Mutating a nanobody against a bacterial plasmid stability protein

The target is a bacterial plasmid stability protein: MKYLLDTNVISEIRKRNSNPRVLSYMRNIPIEDLFLSVVCIGEIAKGIEKLPLGKKKEELAYWLDSAVPEQFADCILPLDSECMQEWGRMCAKSKRTLPVLDSLIAATALVHRLILLTRNISDFEDIPGLSCISPWNGKH

The starting binder is a nanobody, numbered sequentially along its chain: EVQLVESGGGLVQPGGSLRLSCAASGFTLARVPFIGWVRRAPGKGEELVAYINRFPGDTDYADSVKGRFTISADISKNTAYLQMNSLRVEDTAVYYCAKGNSLVGPDFDHWGQGTLVTVSS

Predicted complex (target, then binder):
Amino acid sequence: MKYLLDTNVISEIRKRNSNPRVLSYMRNIPIEDLFLSVVCIGEIAKGIEKLPLGKKKEELAYWLDSAVPEQFADCILPLDSECMQEWGRMCAKSKRTLPVLDSLIAATALVHRLILLTRNISDFEDIPGLSCISPWNGKH
Amino acid sequence: EVQLVESGGGLVQPGGSLRLSCAASGFTLARVPFIGWVRRAPGKGEELVAYINRFPGDTDYADSVKGRFTISADISKNTAYLQMNSLRVEDTAVYYCAKGNSLVGPDFDHWGQGTLVTVSS
Repeated sequence: MKYLLDTNVISEIRKRNSNPRVLSYMRNIPIEDLFLSVVCIGEIAKGIEKLPLGKKKEELAYWLDSAVPEQFADCILPLDSECMQEWGRMCAKSKRTLPVLDSLIAATALVHRLILLTRNISDFEDIPGLSCISPWNGKH
Repeated sequence: EVQLVESGGGLVQPGGSLRLSCAASGFTLARVPFIGWVRRAPGKGEELVAYINRFPGDTDYADSVKGRFTISADISKNTAYLQMNSLRVEDTAVYYCAKGNSLVGPDFDHWGQGTLVTVSS
């Protein structure tokens, strides 16, 4: 099984006192089965920019610039034409206005046939063909 | 095939130094979340000696070895190292290199054969 990580999963596993259910779920997934979206990279970069100047901000910036690209390499997925076409079709068929960042992540998962790992599966339940799992409860 | 091959063990006097090497093959060290050293002394269980957590990119050590041991990796050689200084008799153990493939840890899934370190007069 191959998975796309939502930003909230990444944020959780980086905590010193992460939720034990999330850690247990993630422990069983090898890193080569994990993918990131450039949307998540952008959300992480935004969060780091809001931090006060200091050692923590510098360490996180280095981590995002160096460690993440090295560990994930080709598993950081872009918003290419195929992804954006799927995004357009998905938004047009939806009965509600989909939040842009969530819908871009969902389109990425659909195009690449990935299971989306996220805390908030209710935000995605109305997207046809999308498989979501919440590591917080391990059900969908 | 994933392999970890330790070397550099031997007999050393108290206060001496050794450098253990762990040559990795079948995977790239740069991409694994965890690489570390575990030791097993006679009559004792396993002790996690040191590890590198590449997500988020820090090192950690057992209290018993802090300030004396240093873990490192040379990505270009696909090799991890354990520099052991100021060795003590209680450091006598078989030392295993280990890796983990999960973002969360330390949780190791492969071990080497081990290399014996004996600290004795």

Every structure and effect described here comes from comparing computed predictions, and none is measured.

1. The first trial makes V104F in the binder's CDR3, where valine nestles against target residues I13, L23, M26 and R27. The variant is predicted to bind the target worse, so the starting design remains the parent sequence. The mutant has no reliable placement on the target. A likely explanation is that this largely nonpolar pocket has too little room for a phenyl ring.

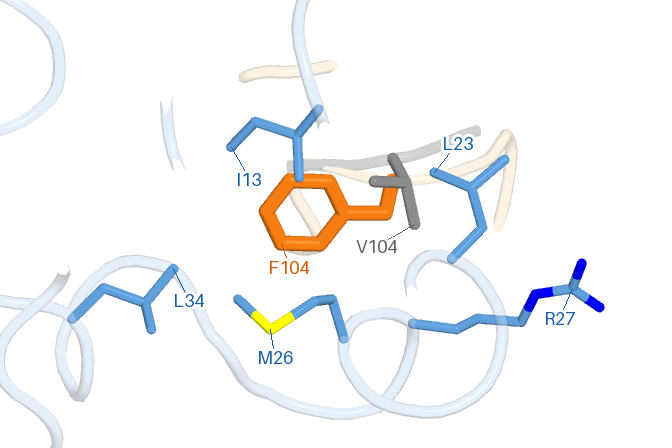
V104F is shown beside target I13, L23, M26, R27 and L34, with the old side chain gray, the new one orange and target residues blue. The close-ups each come from a single predicted structure, whose polar contacts are dashed; only those that persist from model to model count as bonds in the text.

2. This trial pairs R31L in CDR1 with R54Q in CDR2. Binder R31 only grazes target I31, E70, Q71 and A73, while R54 forms a salt bridge with target E70. With both mutations, the binder is expected to grip far worse, and neither is kept. Its binding position becomes uncertain. Losing the charge pair is a plausible cause, though R31L may also contribute.

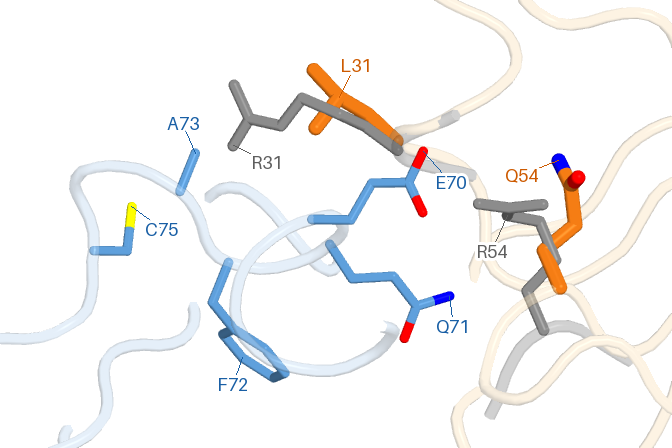
R31L and R54Q are laid onto the parent's pose near target E70, Q71, F72 and A73.

3. Next come F55M in CDR2 and V104W in CDR3. Binder F55 rests against target I13, R14 and W63, and V104 fills the neighboring pocket. Together the mutations strongly disfavor predicted binding, and the parent sequence stands. No dependable complex emerges. Tryptophan may overcrowd the pocket while methionine gives up a flat packing surface, but the effects cannot be separated.

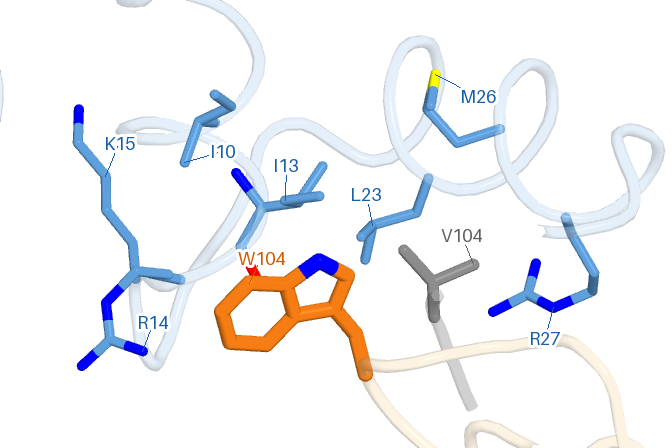
V104W is laid onto the parent's pose among target I13, R14, L23, M26 and R27.

4. V104I adds a single carbon to the binder valine that touches target I13, L23, M26 and R27. The variant is predicted to bind worse and is dropped. Its contacts are too uncertain to describe. Since isoleucine is also nonpolar and branched, the result suggests a tight limit on size here.

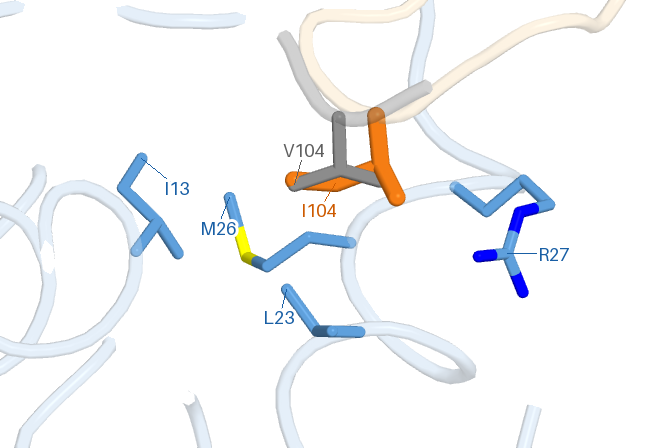
V104I is shown with target I13, L23, M26 and R27.

5. N101F replaces a CDR3 asparagine that hydrogen-bonds to target E32 and, backbone to backbone, to I31. With N101F, the binder is expected to grip better, and it becomes the parent sequence. Phenylalanine loses the E32 bond, keeps the backbone bond and lies against target P30. Binder V32 also gains a backbone hydrogen bond to target Q71. Aromatic rings pack well against proline, which may outweigh the lost polar contact.

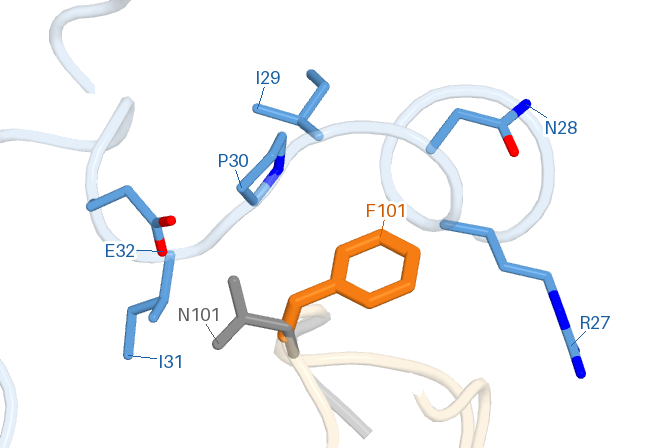
N101F is shown along the target stretch from R27 to E32.

6. This trial combines V32A in CDR1 with G105S in CDR3. Binder V32 makes that backbone bond to target Q71, and G105 just brushes target R27. The pair favors binding in the prediction, and both mutations are carried forward. A32 retains the bond, and S105 packs against and hydrogen-bonds to target R27, although binder L103 loses contact with target I31. The serine hydroxyl could explain the gain, but neither mutation is tested alone.

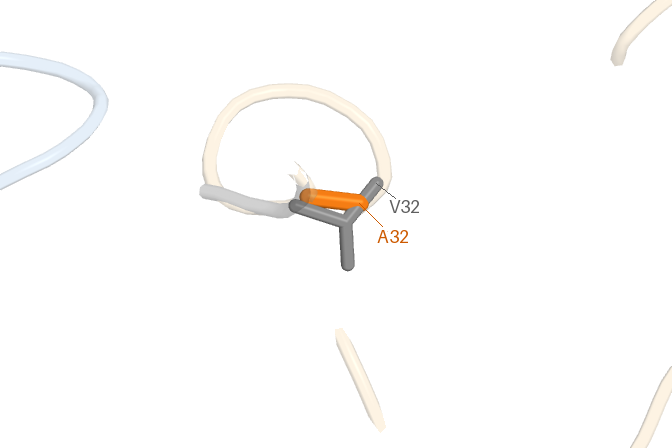
V32A is shown with no target residue close enough to be drawn.

7. F55Y and F101Y each add a hydroxyl to a binder ring. In the parent, F55 touches target I13 and W63, while F101 touches target N28 and P30. The variant is predicted to bind about equally well, so the parent sequence stays. Y55 shifts to target A67 and Q71 and hydrogen-bonds to E70. Y101 keeps target P30 and the I31 backbone bond, while binder A32 loses its bond to Q71. Gains and losses may roughly cancel.

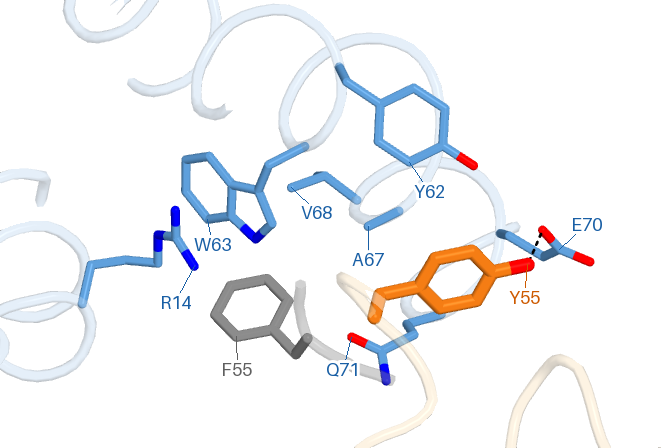
F55Y is shown with target residues including W63, A67, E70 and Q71.

8. L29F in CDR1 arrives with P56E and G57F in CDR2. Binder L29 and G57 make no consistent target contact, and P56 only skims target R14 and W63. With these mutations, the modelled grip improves, and all three join the parent sequence. F29 still lacks a steady contact, E56 leans on target R14, and F57 covers target Y62, W63 and A67. Binder A30 and F55 gain backbone hydrogen bonds to target Q71 and W63 respectively, and F55 reaches target F72. New aromatic packing and an acid beside an arginine could both help, though their shares are unknown.

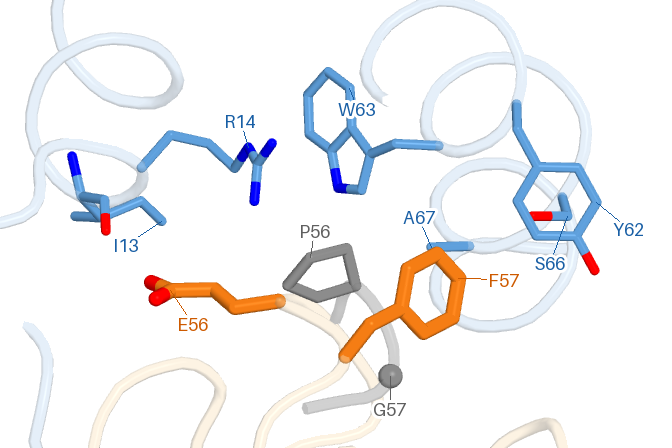
G57F and P56E are shown with target residues including R14, Y62, W63 and A67.

9. This trial makes A30Y in CDR1 and D107Y in CDR3. Binder A30 touches target E70 and has a backbone bond to Q71, while D107 forms a salt bridge with target R27. The mutations disfavor predicted binding and are set aside. Y30 preserves alanine's contacts, Y107 packs against and hydrogen-bonds to R27, and binder F55 picks up target I10. These contacts may not repay the lost salt bridge, though A30Y could carry its own cost.

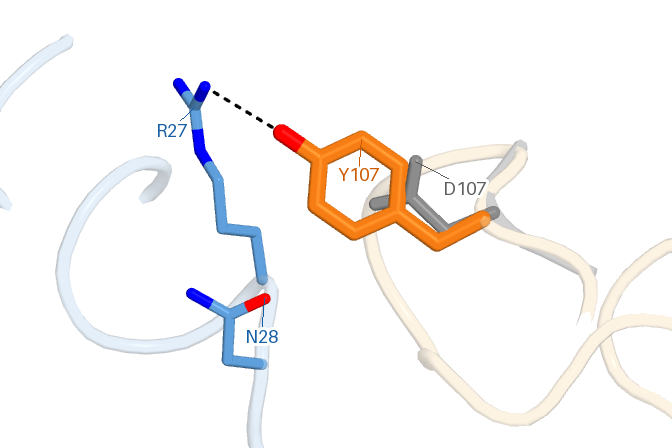
D107Y is shown beside target R27 and N28.

10. F101Q puts an amide in place of the binder ring lying on target N28 and P30. The variant is computed to bind worse, so phenylalanine stays. Glutamine retains P30 and the backbone bond to target I31 but loses N28. A broad, flat ring seems to cover this target loop better than a flexible polar chain.

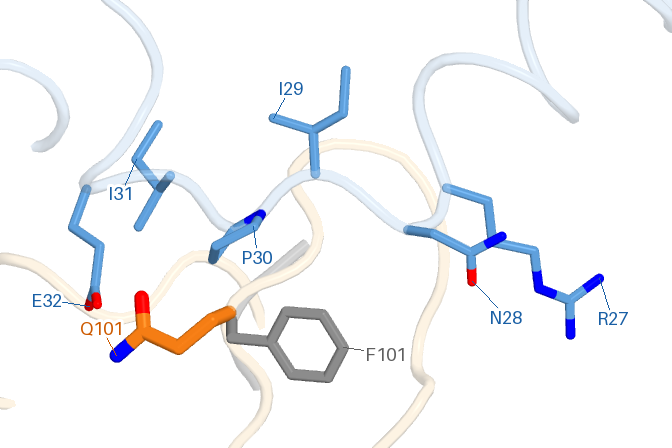
F101Q is shown against target residues R27 through E32.

11. F55I, E56F and V104Y change CDR2 and CDR3 together. Binder F55 contacts target I13, R14, W63 and F72, E56 touches target R14, and V104 occupies the pocket by target L23 and M26. With this trio, the binder is expected to grip far worse, and the parent sequence is unchanged. The variant cannot be placed with confidence. Crowding at position 104 would match the earlier trials, but either CDR2 mutation could add to the loss.

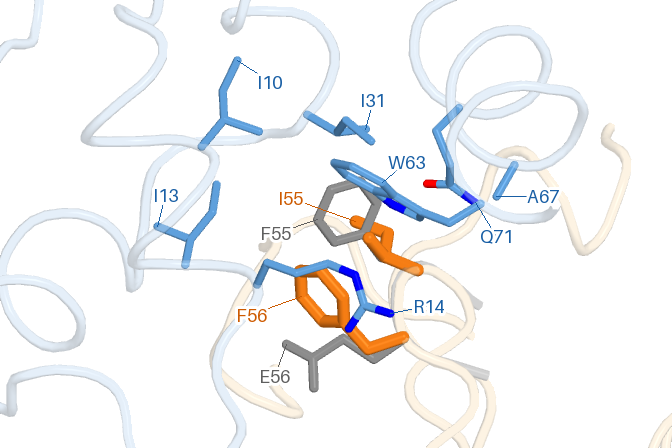
F55I and E56F are shown with target residues including I13, R14 and W63.

12. The next trial makes E56F, F57N and F101N. Binder E56 touches target R14, F57 lies on target Y62, W63 and A67, and F101 covers target N28 and P30. The combination disfavors modelled binding and is discarded. F56 packs against target I13 and R14, and binder F55 gains target V68, but N57 makes no lasting contact. N101 keeps target P30 and the I31 bond, trading N28 for a hydrogen bond to E32. Removing two well-placed rings probably costs more than the new one returns.

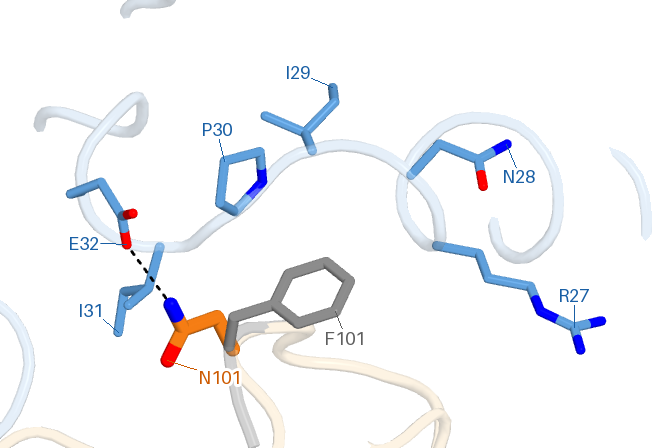
F101N is shown with target residues including N28, P30, I31 and E32.

13. P33T alters the CDR1 proline that sits against target I31. The variant is predicted to bind worse, and proline is retained. Threonine still touches I31, but binder F55 loses target F72. The local contact does not explain the result; perhaps proline's rigidity helps position the neighboring loops.

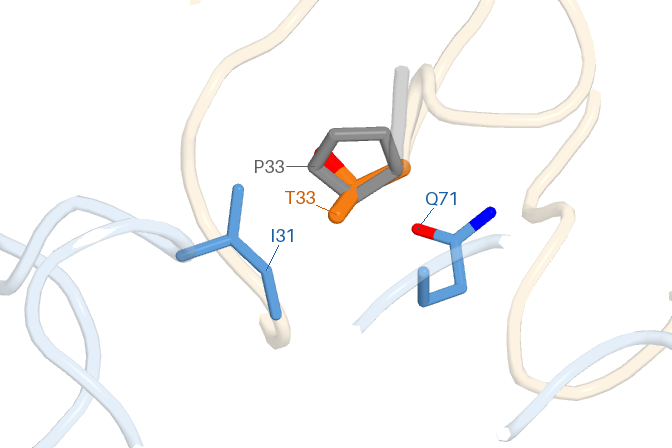
P33T is shown near target I31 and Q71.

14. L103V shortens the CDR3 leucine that meets target I13, I31 and L34. With L103V, the predicted grip is weaker, so leucine stays. Valine touches the same residues, and binder F55 gains target I10, so the contacts offer no clear cause. The shorter side chain may fill this hydrophobic patch less completely.

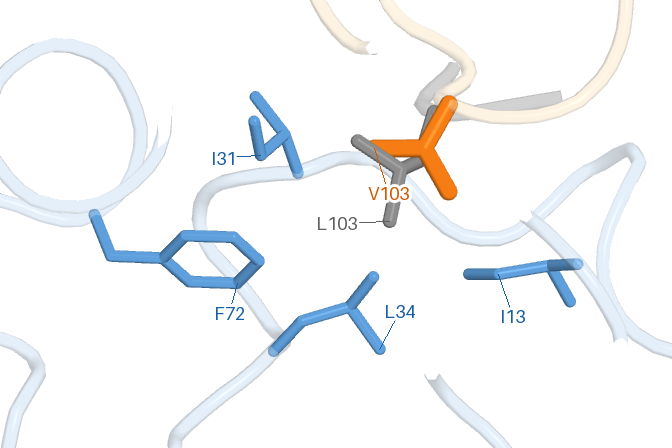
L103V is shown among target I13, I31, L34 and F72.

15. R31N in CDR1 is paired with F101I in CDR3. Binder R31 has only glancing contact with target E70, Q71 and A73, while F101 rests on target N28 and P30 and shares a backbone bond with I31. The pair strongly disfavors predicted binding and is not adopted. No trustworthy arrangement of the complex results. Isoleucine may be a poor substitute for a flat ring, or R31 may matter more than its contacts suggest, since both trials that replace it fare much worse.

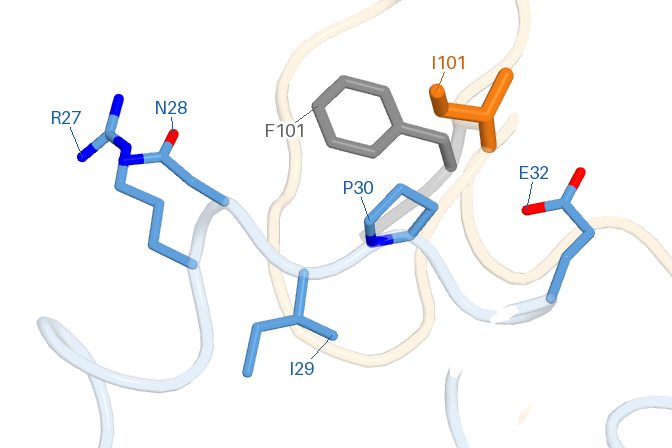
F101I is laid onto the parent's pose near target R27, N28, I29, P30 and E32.

The best design overall comes from trial 8 and carries L29F, V32A, P56E, G57F, N101F and G105S. It is predicted to bind far better than the start, with moderate confidence in the modelled interface.

Its sequence is: EVQLVESGGGLVQPGGSLRLSCAASGFTFARAPFIGWVRRAPGKGEELVAYINRFEFDTDYADSVKGRFTISADISKNTAYLQMNSLRVEDTAVYYCAKGFSLVSPDFDHWGQGTLVTVSS

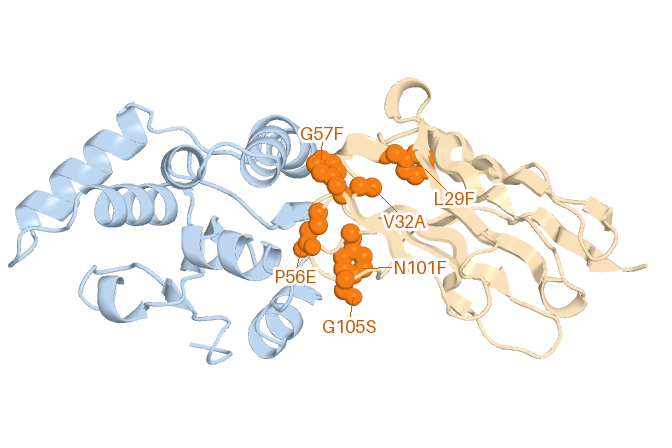
The whole final complex is shown with the target pale blue, the binder pale orange and the side chains that differ from the start as orange spheres.

Against this target, the predictions favor a closely fitted hydrophobic center, with binder F55, L103 and V104 gathered around target I13. On either side they favor aromatic rings, at binder position 101 against target N28 and P30, and at 57 against target Y62, W63 and A67. Single mutations support the ring at 101, whereas the case for 57 rests on combined changes.

Around that center, the favored design keeps salt bridges from binder R54 to target E70 and from binder D107 to target R27. It also places serine at 105 beside target R27, glutamate at 56 beside target R14 and proline at 33 against target I31, with backbone hydrogen bonds to target I31, W63 and Q71.

The predictions argue against enlarging binder V104, shortening L103, swapping P33 for threonine or giving up the ring at 101. Less directly, they caution against removing the charges at binder positions 31, 54 and 107 or the rings at 55 and 57.